Nanobody substitutions against the head-tail joining protein of Endozoicomonas gorgoniicola

The surface that the nanobody came to cover on this head-tail joining protein was made largely of strands, with helices and loops supplying the rest. It presented a mixture of aromatic, aliphatic, polar and charged side chains.

Target sequence: MQDELNDLHQQVLATFGQPVSITQDNYSFETTGIISRELAATGFNDNVLQPVTVISLDRTLSVKRGCLIESGGQRWVIDRPLKDDGHLIVWNLHEDRS

Starting nanobody (VHH): EVQLLESGGGLVQPGGSLRLSCAASGRTSIISIMAWFRQAPGKERELVSEIHPFGDTNYADSVKGRFTISRDNSKNTLYLQMNSLKPEDTAVYYCNAITILPFRRSHYWGQGTLVTVSS

Predicted structure:
Amino acid sequence: MQDELNDLHQQVLATFGQPVSITQDNYSFETTGIISRELAATGFNDNVLQPVTVISLDRTLSVKRGCLIESGGQRWVIDRPLKDDGHLIVWNLHEDRS
Amino acid sequence: EVQLLESGGGLVQPGGSLRLSCAASGRTSIISIMAWFRQAPGKERELVSEIHPFGDTNYADSVKGRFTISRDNSKNTLYLQMNSLKPEDTAVYYCNAITILPFRRSHYWGQGTLVTVSS
Repeated sequence: MQDELNDLHQQVLATFGQPVSITQDNYSFETTGIISRELAATGFNDNVLQPVTVISLDRTLSVKRGCLIESGGQRWVIDRPLKDDGHLIVWNLHEDRS
Repeated sequence: EVQLLESGGGLVQPGGSLRLSCAASGRTSIISIMAWFRQAPGKERELVSEIHPFGDTNYADSVKGRFTISRDNSKNTLYLQMNSLKPEDTAVYYCNAITILPFRRSHYWGQGTLVTVSS
């Protein structure tokens, strides 16, 4: 059962994912992520949903707030996790300040 | 597409120390998790320690406090510092690298380096 769920999550990444580069502290590596826009509550009012950019990443990567995401010429910074299903973590992204 | 080569194994007395190295070459930009495994004769290969891309580590209970995993990104080299070695640490030690690309996770393995701890 766990192997079947892991296979399904790898198929989702293969189907919907795009190449991304993840960087922290001058170390970069390339992997697959699903970048999308989703509705999420803003910080002070759970009844107000706003579109936010998110990335779904393999949970075992252990990324952290502040990691830089690059893909397709665009840059973002990983913020807080929004969802974790035990295989993929969906992270909120902010546009890079540069 | 990723090649791994271990070194640093040898014969050491109980209580001694060794430092294992694993040089990664080829397409190293796709490596996410690296790990050390070991296999003693007649036993299954077991995880010793792993290091995640941004420095988080895990250790098998049997080696906690004695072994330290680290990675030098400028040299694409994984290390395992082994202190306070015991005879039960005797095994072939294997370097492992994991990639997570669009189609599947892949594991790459080195050839292994033998560590013998005996009085």

All structures and outcomes here were computed from a structural model, so they are plausible predictions that no measurement has confirmed. Residues are numbered sequentially along each chain, without an antibody numbering scheme. Each mutant was made from the working design, the best nanobody up to that point. At first this was the starting sequence, which could not be placed reliably on the target.

1. F54Q/F103V weakened predicted binding. The binder lost aromatic rings in CDR2 and CDR3, taking a polar amide and a small branched side chain in their place. Neither version had a dependable pose, and the effects of the two substitutions could not be separated.

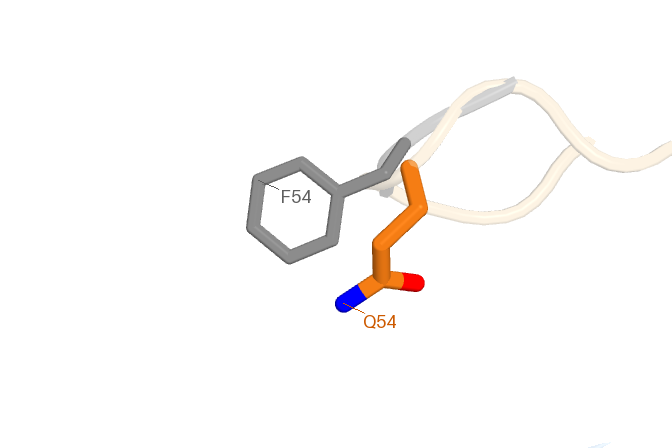
F54Q, with the old binder overlaid on the new pose, the old side chain gray and the new one orange; target residues, blue in these close-ups, are too distant to appear. Each close-up shows one of several predicted models, with close polar atoms joined by dashes; only those that persist from model to model count as bonds in the text.

2. With P53L in CDR2, predicted binding was weaker. Proline restricts the backbone, so leucine may have loosened the loop, although there were no reliable contacts to support that reading.

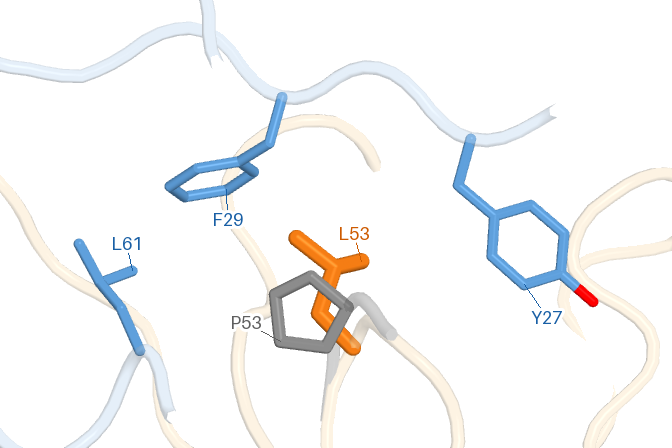
P53L beside target Tyr27, Phe29 and Leu61.

3. I33F gave weaker predicted binding. This CDR1 position stayed hydrophobic but exchanged a branched side chain for a larger, flat ring. The binder's placement remained uncertain, so no particular clash could be identified.

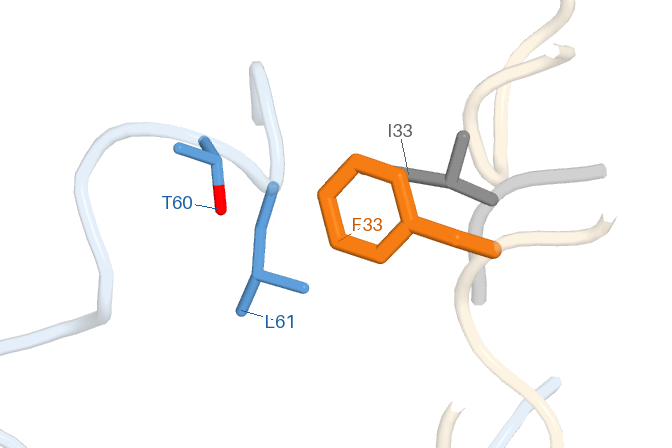
I33F with target Thr60 and Leu61.

4. Predicted binding was weaker for R27L/F103I. The mutant removed a positive charge from CDR1 and a ring from CDR3. It found no settled position on the target, and either substitution could have been responsible.

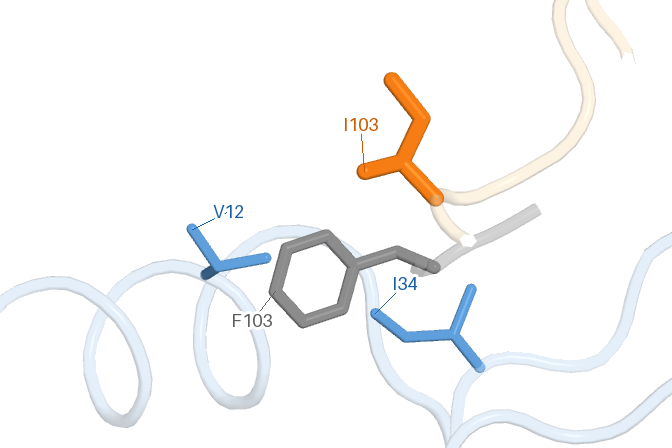
F103I near target Val12 and Ile34, with the old binder overlaid on the new pose.

5. I33Y led to weaker predicted binding, again without a trustworthy pose. Both phenylalanine and tyrosine had now fared worse than the binder's Ile33, suggesting that a bulky ring suited this position poorly, with or without a hydroxyl.

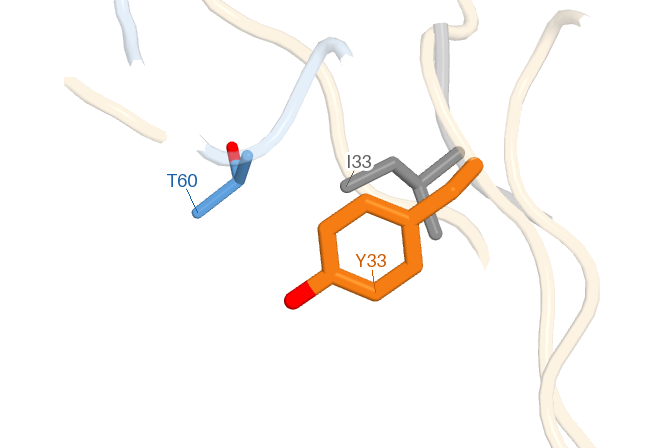
I33Y beside target Thr60.

6. F54I/L101F left predicted binding about the same. The binder gave up a ring in CDR2 and acquired one in CDR3. With no defined interface, it was unclear whether the effects were both small or had cancelled. The starting sequence remained the working design.

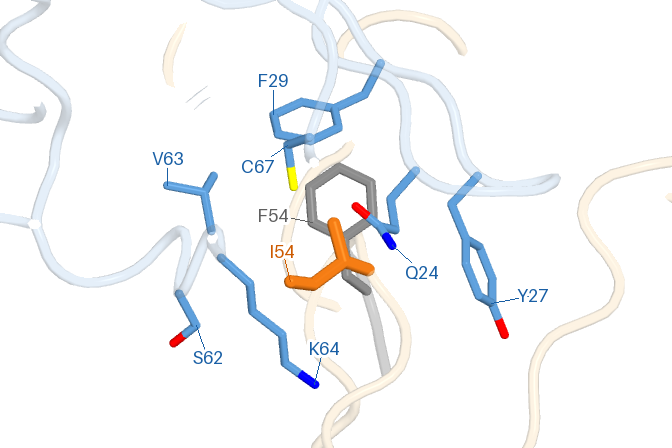
F54I among target residues including Tyr27, Phe29, Val63 and Cys67.

7. S32A/R105K made predicted binding stronger, and the mutant became the working design. The binder now adopted a well-defined pose. Its Ala32, in CDR1, rested against target Phe29, while its Lys105, in CDR3, had no consistent partner. A methyl group plausibly suited the nonpolar ring better than a serine hydroxyl, but neither substitution was tested alone, so the gain belonged to the pair.

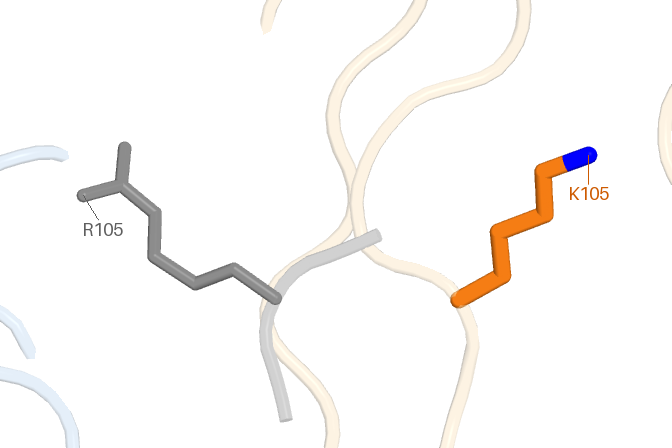
R105K, with the old binder overlaid on the new pose and no target residue near enough to draw.

8. F54L weakened predicted binding sharply. In the working design, the binder's Phe54 nestled among target Ile22, Thr23, Gln24, Tyr27, Phe29, Val63 and Cys67. With leucine, the pose became uncertain. Hydrophobicity alone was apparently insufficient here: a broad ring probably filled the site and met its aromatic residues in a way that leucine could not.

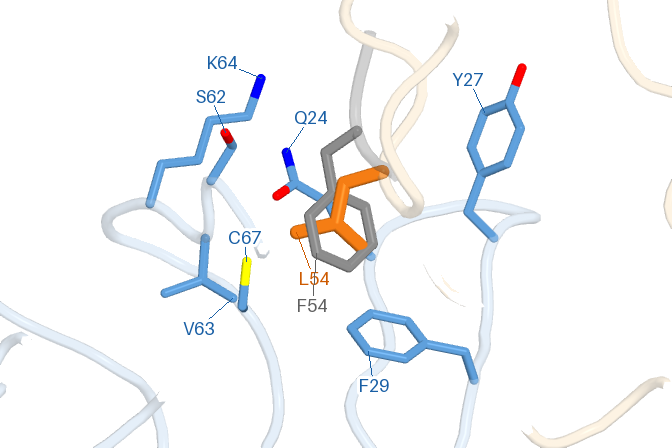
F54L with target residues including Gln24, Tyr27, Phe29 and Val63.

9. After D56Q, predicted binding was essentially unchanged. The binder's Asp56 in CDR2 had formed a salt bridge with target Lys64, whereas glutamine lay against target Ser62 and hydrogen-bonded to it. Binder Pro53 and Arg71 also lost their packing against target Tyr27, as did binder Phe103 against target Ala14. The new interaction may have offset these losses. The working design kept Asp56.

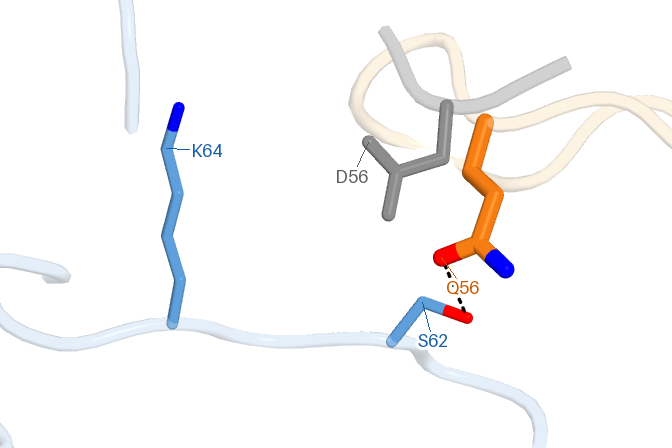
D56Q with target Ser62 and Lys64.

10. The I30S mutant had weaker predicted binding. The binder's Ile30 had only grazed target Glu30, yet with serine the nanobody could no longer be placed with confidence. So light a contact hardly explained the result, and isoleucine may also have helped to shape CDR1.

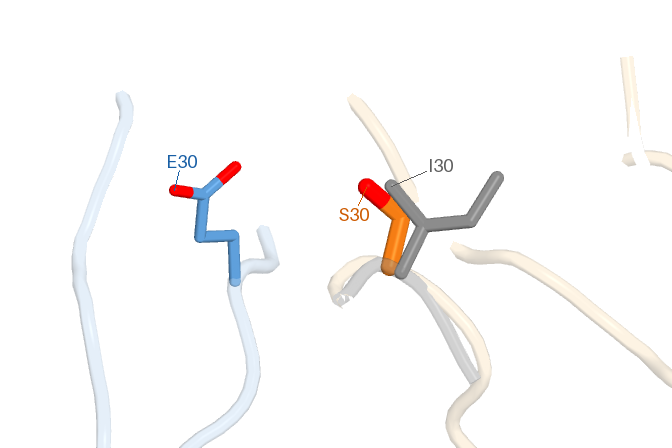
I30S beside target Glu30.

11. T28L made predicted binding weaker. The binder's Thr28, in CDR1, had no persistent contact with the target, but a larger, nonpolar leucine left the pose unresolved. The contacts offered no explanation.

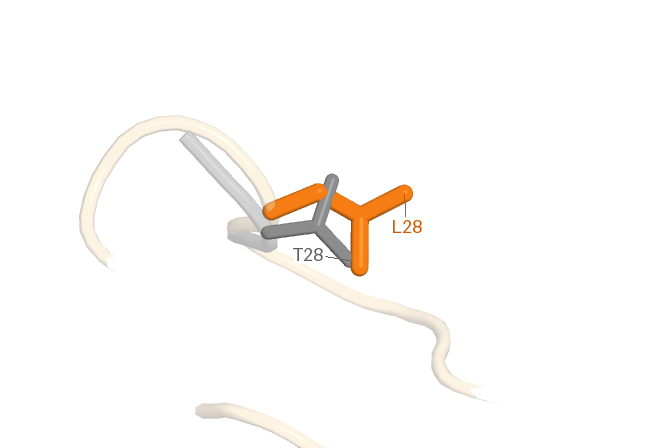
T28L, with no target residue close enough to be shown.

12. For F54G/D56K, predicted binding was far weaker, and the mutant had no reliable pose. Glycine removed the ring that had sat against target Tyr27, Phe29 and their neighbours. Lysine put a positive charge where aspartate had paired with target Lys64. The F54L result suggested that losing the ring could have been enough, though charge repulsion may have added to the cost.

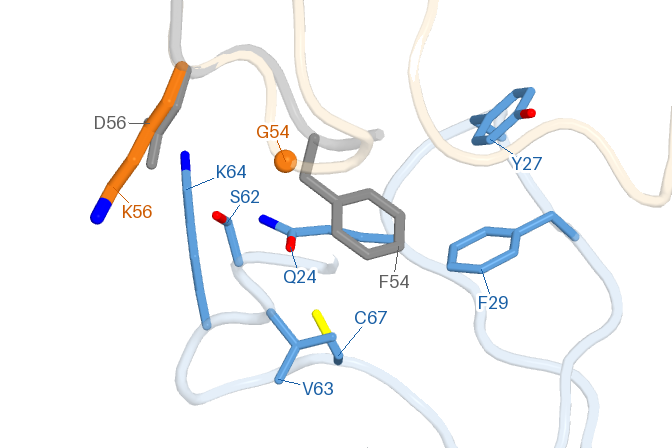
F54G/D56K overlaid on the earlier design's pose, with target residues including Tyr27, Phe29, Val63 and Lys64.

13. H52K strengthened predicted binding and was carried into the working design. The binder's His52, in CDR2, had hydrogen-bonded to the backbone of target Thr60 and to target Ser62, against which it also lay. Lysine preserved these interactions and added packing against Thr60. Elsewhere, binder Ile30 settled more fully against target Glu30. The longer, flexible side chain probably covered more surface while still reaching the same polar partners.

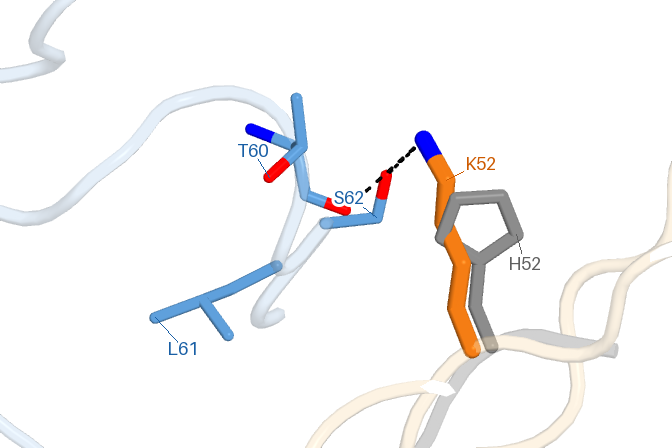
H52K with target Thr60, Leu61 and Ser62.

14. With P102K, predicted binding became much stronger, and this substitution joined the working design. The binder's Pro102, in CDR3, had only brushed target Ala14 and Thr32. Lys102 hydrogen-bonded to Thr32 through its backbone, and the adjacent binder Phe103 gained contacts with target Leu13, Thr32 and Gly33. Proline lacks an amide hydrogen and limits loop shape, so the benefit may have come more from freeing the backbone than from adding a charge.

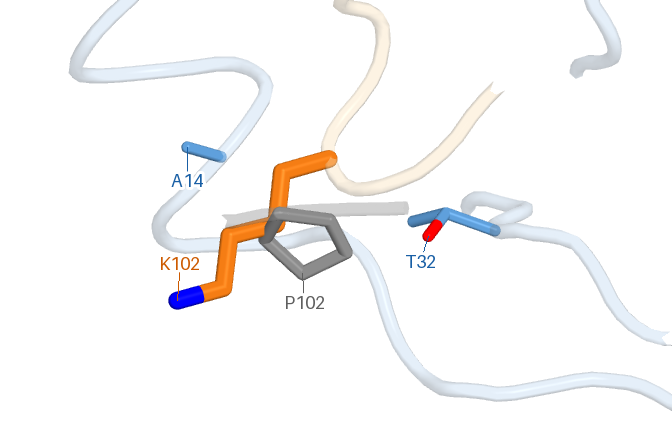
P102K beside target Ala14 and Thr32.

15. K52R/I100R produced much weaker predicted binding. The binder's Arg52 made the same contacts as lysine. Its Arg100, like isoleucine before it, hydrogen-bonded through its backbone to target Thr31 and lay against target Asp58 and Leu61. It added a salt bridge to Asp58 and a backbone-to-backbone hydrogen bond with target Thr32, while binder Lys102 gained hydrogen bonds to the backbones of target Ala14 and Gly17. However, binder Phe103 lost its hold on target Leu13, Thr32 and Gly33. The new polar interactions, which carry a cost in shed water, apparently did not repay that packing. Neither substitution could be blamed individually, and neither was kept.

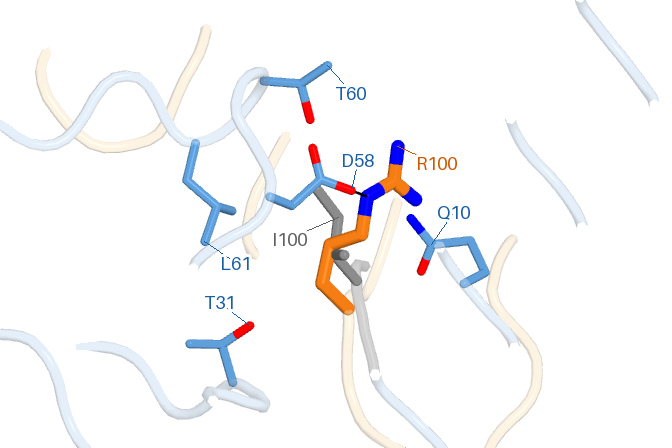
I100R with target Gln10, Thr31, Asp58, Thr60 and Leu61.

16. Predicted binding was far weaker with F54R. The binder's ring had packed against target Ile22, Tyr27, Phe29, Val63 and nearby residues, whereas the arginine mutant had no dependable placement. A charged group was probably hard to bury in such a largely nonpolar site.

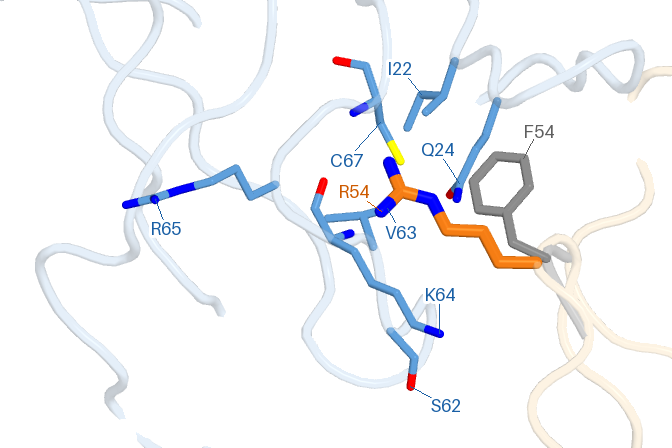
F54R overlaid on the earlier design's pose, with target residues including Ile22, Val63, Lys64 and Arg65.

17. F103N greatly weakened predicted binding. The binder's Phe103 had lain across target Leu13, Thr32, Gly33, Ile34 and Leu88, but asparagine made no lasting contact. It was probably too small and polar for this patch. Binder Ser29 also lost a hydrogen bond to target Glu30, and binder Lys105 lost the contact it had by then made with target Thr60. A new backbone-to-backbone hydrogen bond between binder Ile100 and target Thr32 did not compensate.

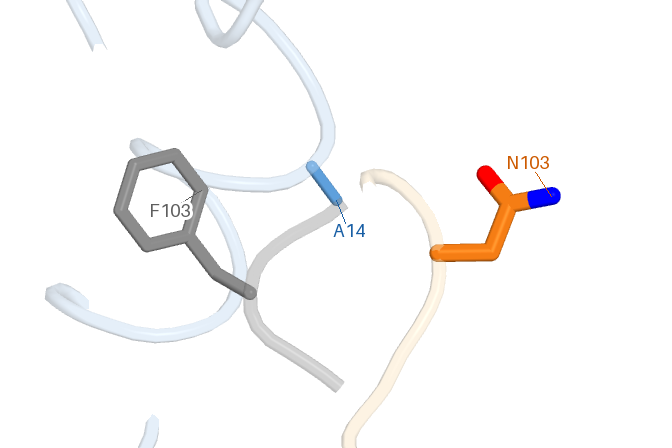
F103N near target Ala14, with the old binder overlaid on the new pose.

The best design overall was mutant 14, which carried S32A/H52K/P102K/R105K. Its predicted binding was far stronger than that of the starting nanobody, and its interface was modelled with confidence.

Final sequence: EVQLLESGGGLVQPGGSLRLSCAASGRTSIIAIMAWFRQAPGKERELVSEIKPFGDTNYADSVKGRFTISRDNSKNTLYLQMNSLKPEDTAVYYCNAITILKFRKSHYWGQGTLVTVSS

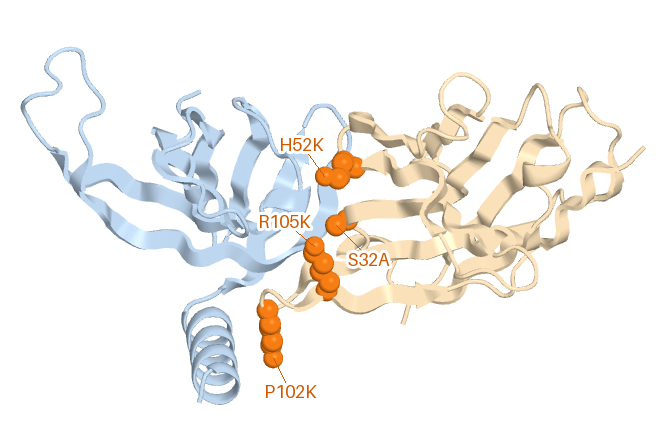
The whole final complex, with the target pale blue, the binder pale orange and the side chains that differ from the start as orange spheres.

Against this target, the predictions favored a binder with two aromatic anchors: Phe54 in the site around target Tyr27, Phe29 and Val63, and Phe103 on the patch around target Leu13, Ile34 and Leu88. They favored lysine over proline at binder position 102, probably because the CDR3 backbone could then bond to target Thr32 and seat the neighbouring ring. Position 52 did well with a flexible hydrogen-bond donor, lysine, facing target Thr60 and Ser62. A small Ala32 against target Phe29 was favored in combination with Lys105, while position 56 accepted either aspartate or glutamine.

The predictions argued against leucine or arginine at binder position 54, a small polar residue at 103 and aromatic rings at 33. The binder's Thr28, Ile30 and Pro53 each fared better than the one replacement tried. Extra hydrogen bonds and a salt bridge were not favored when they came at the expense of Phe103's packing.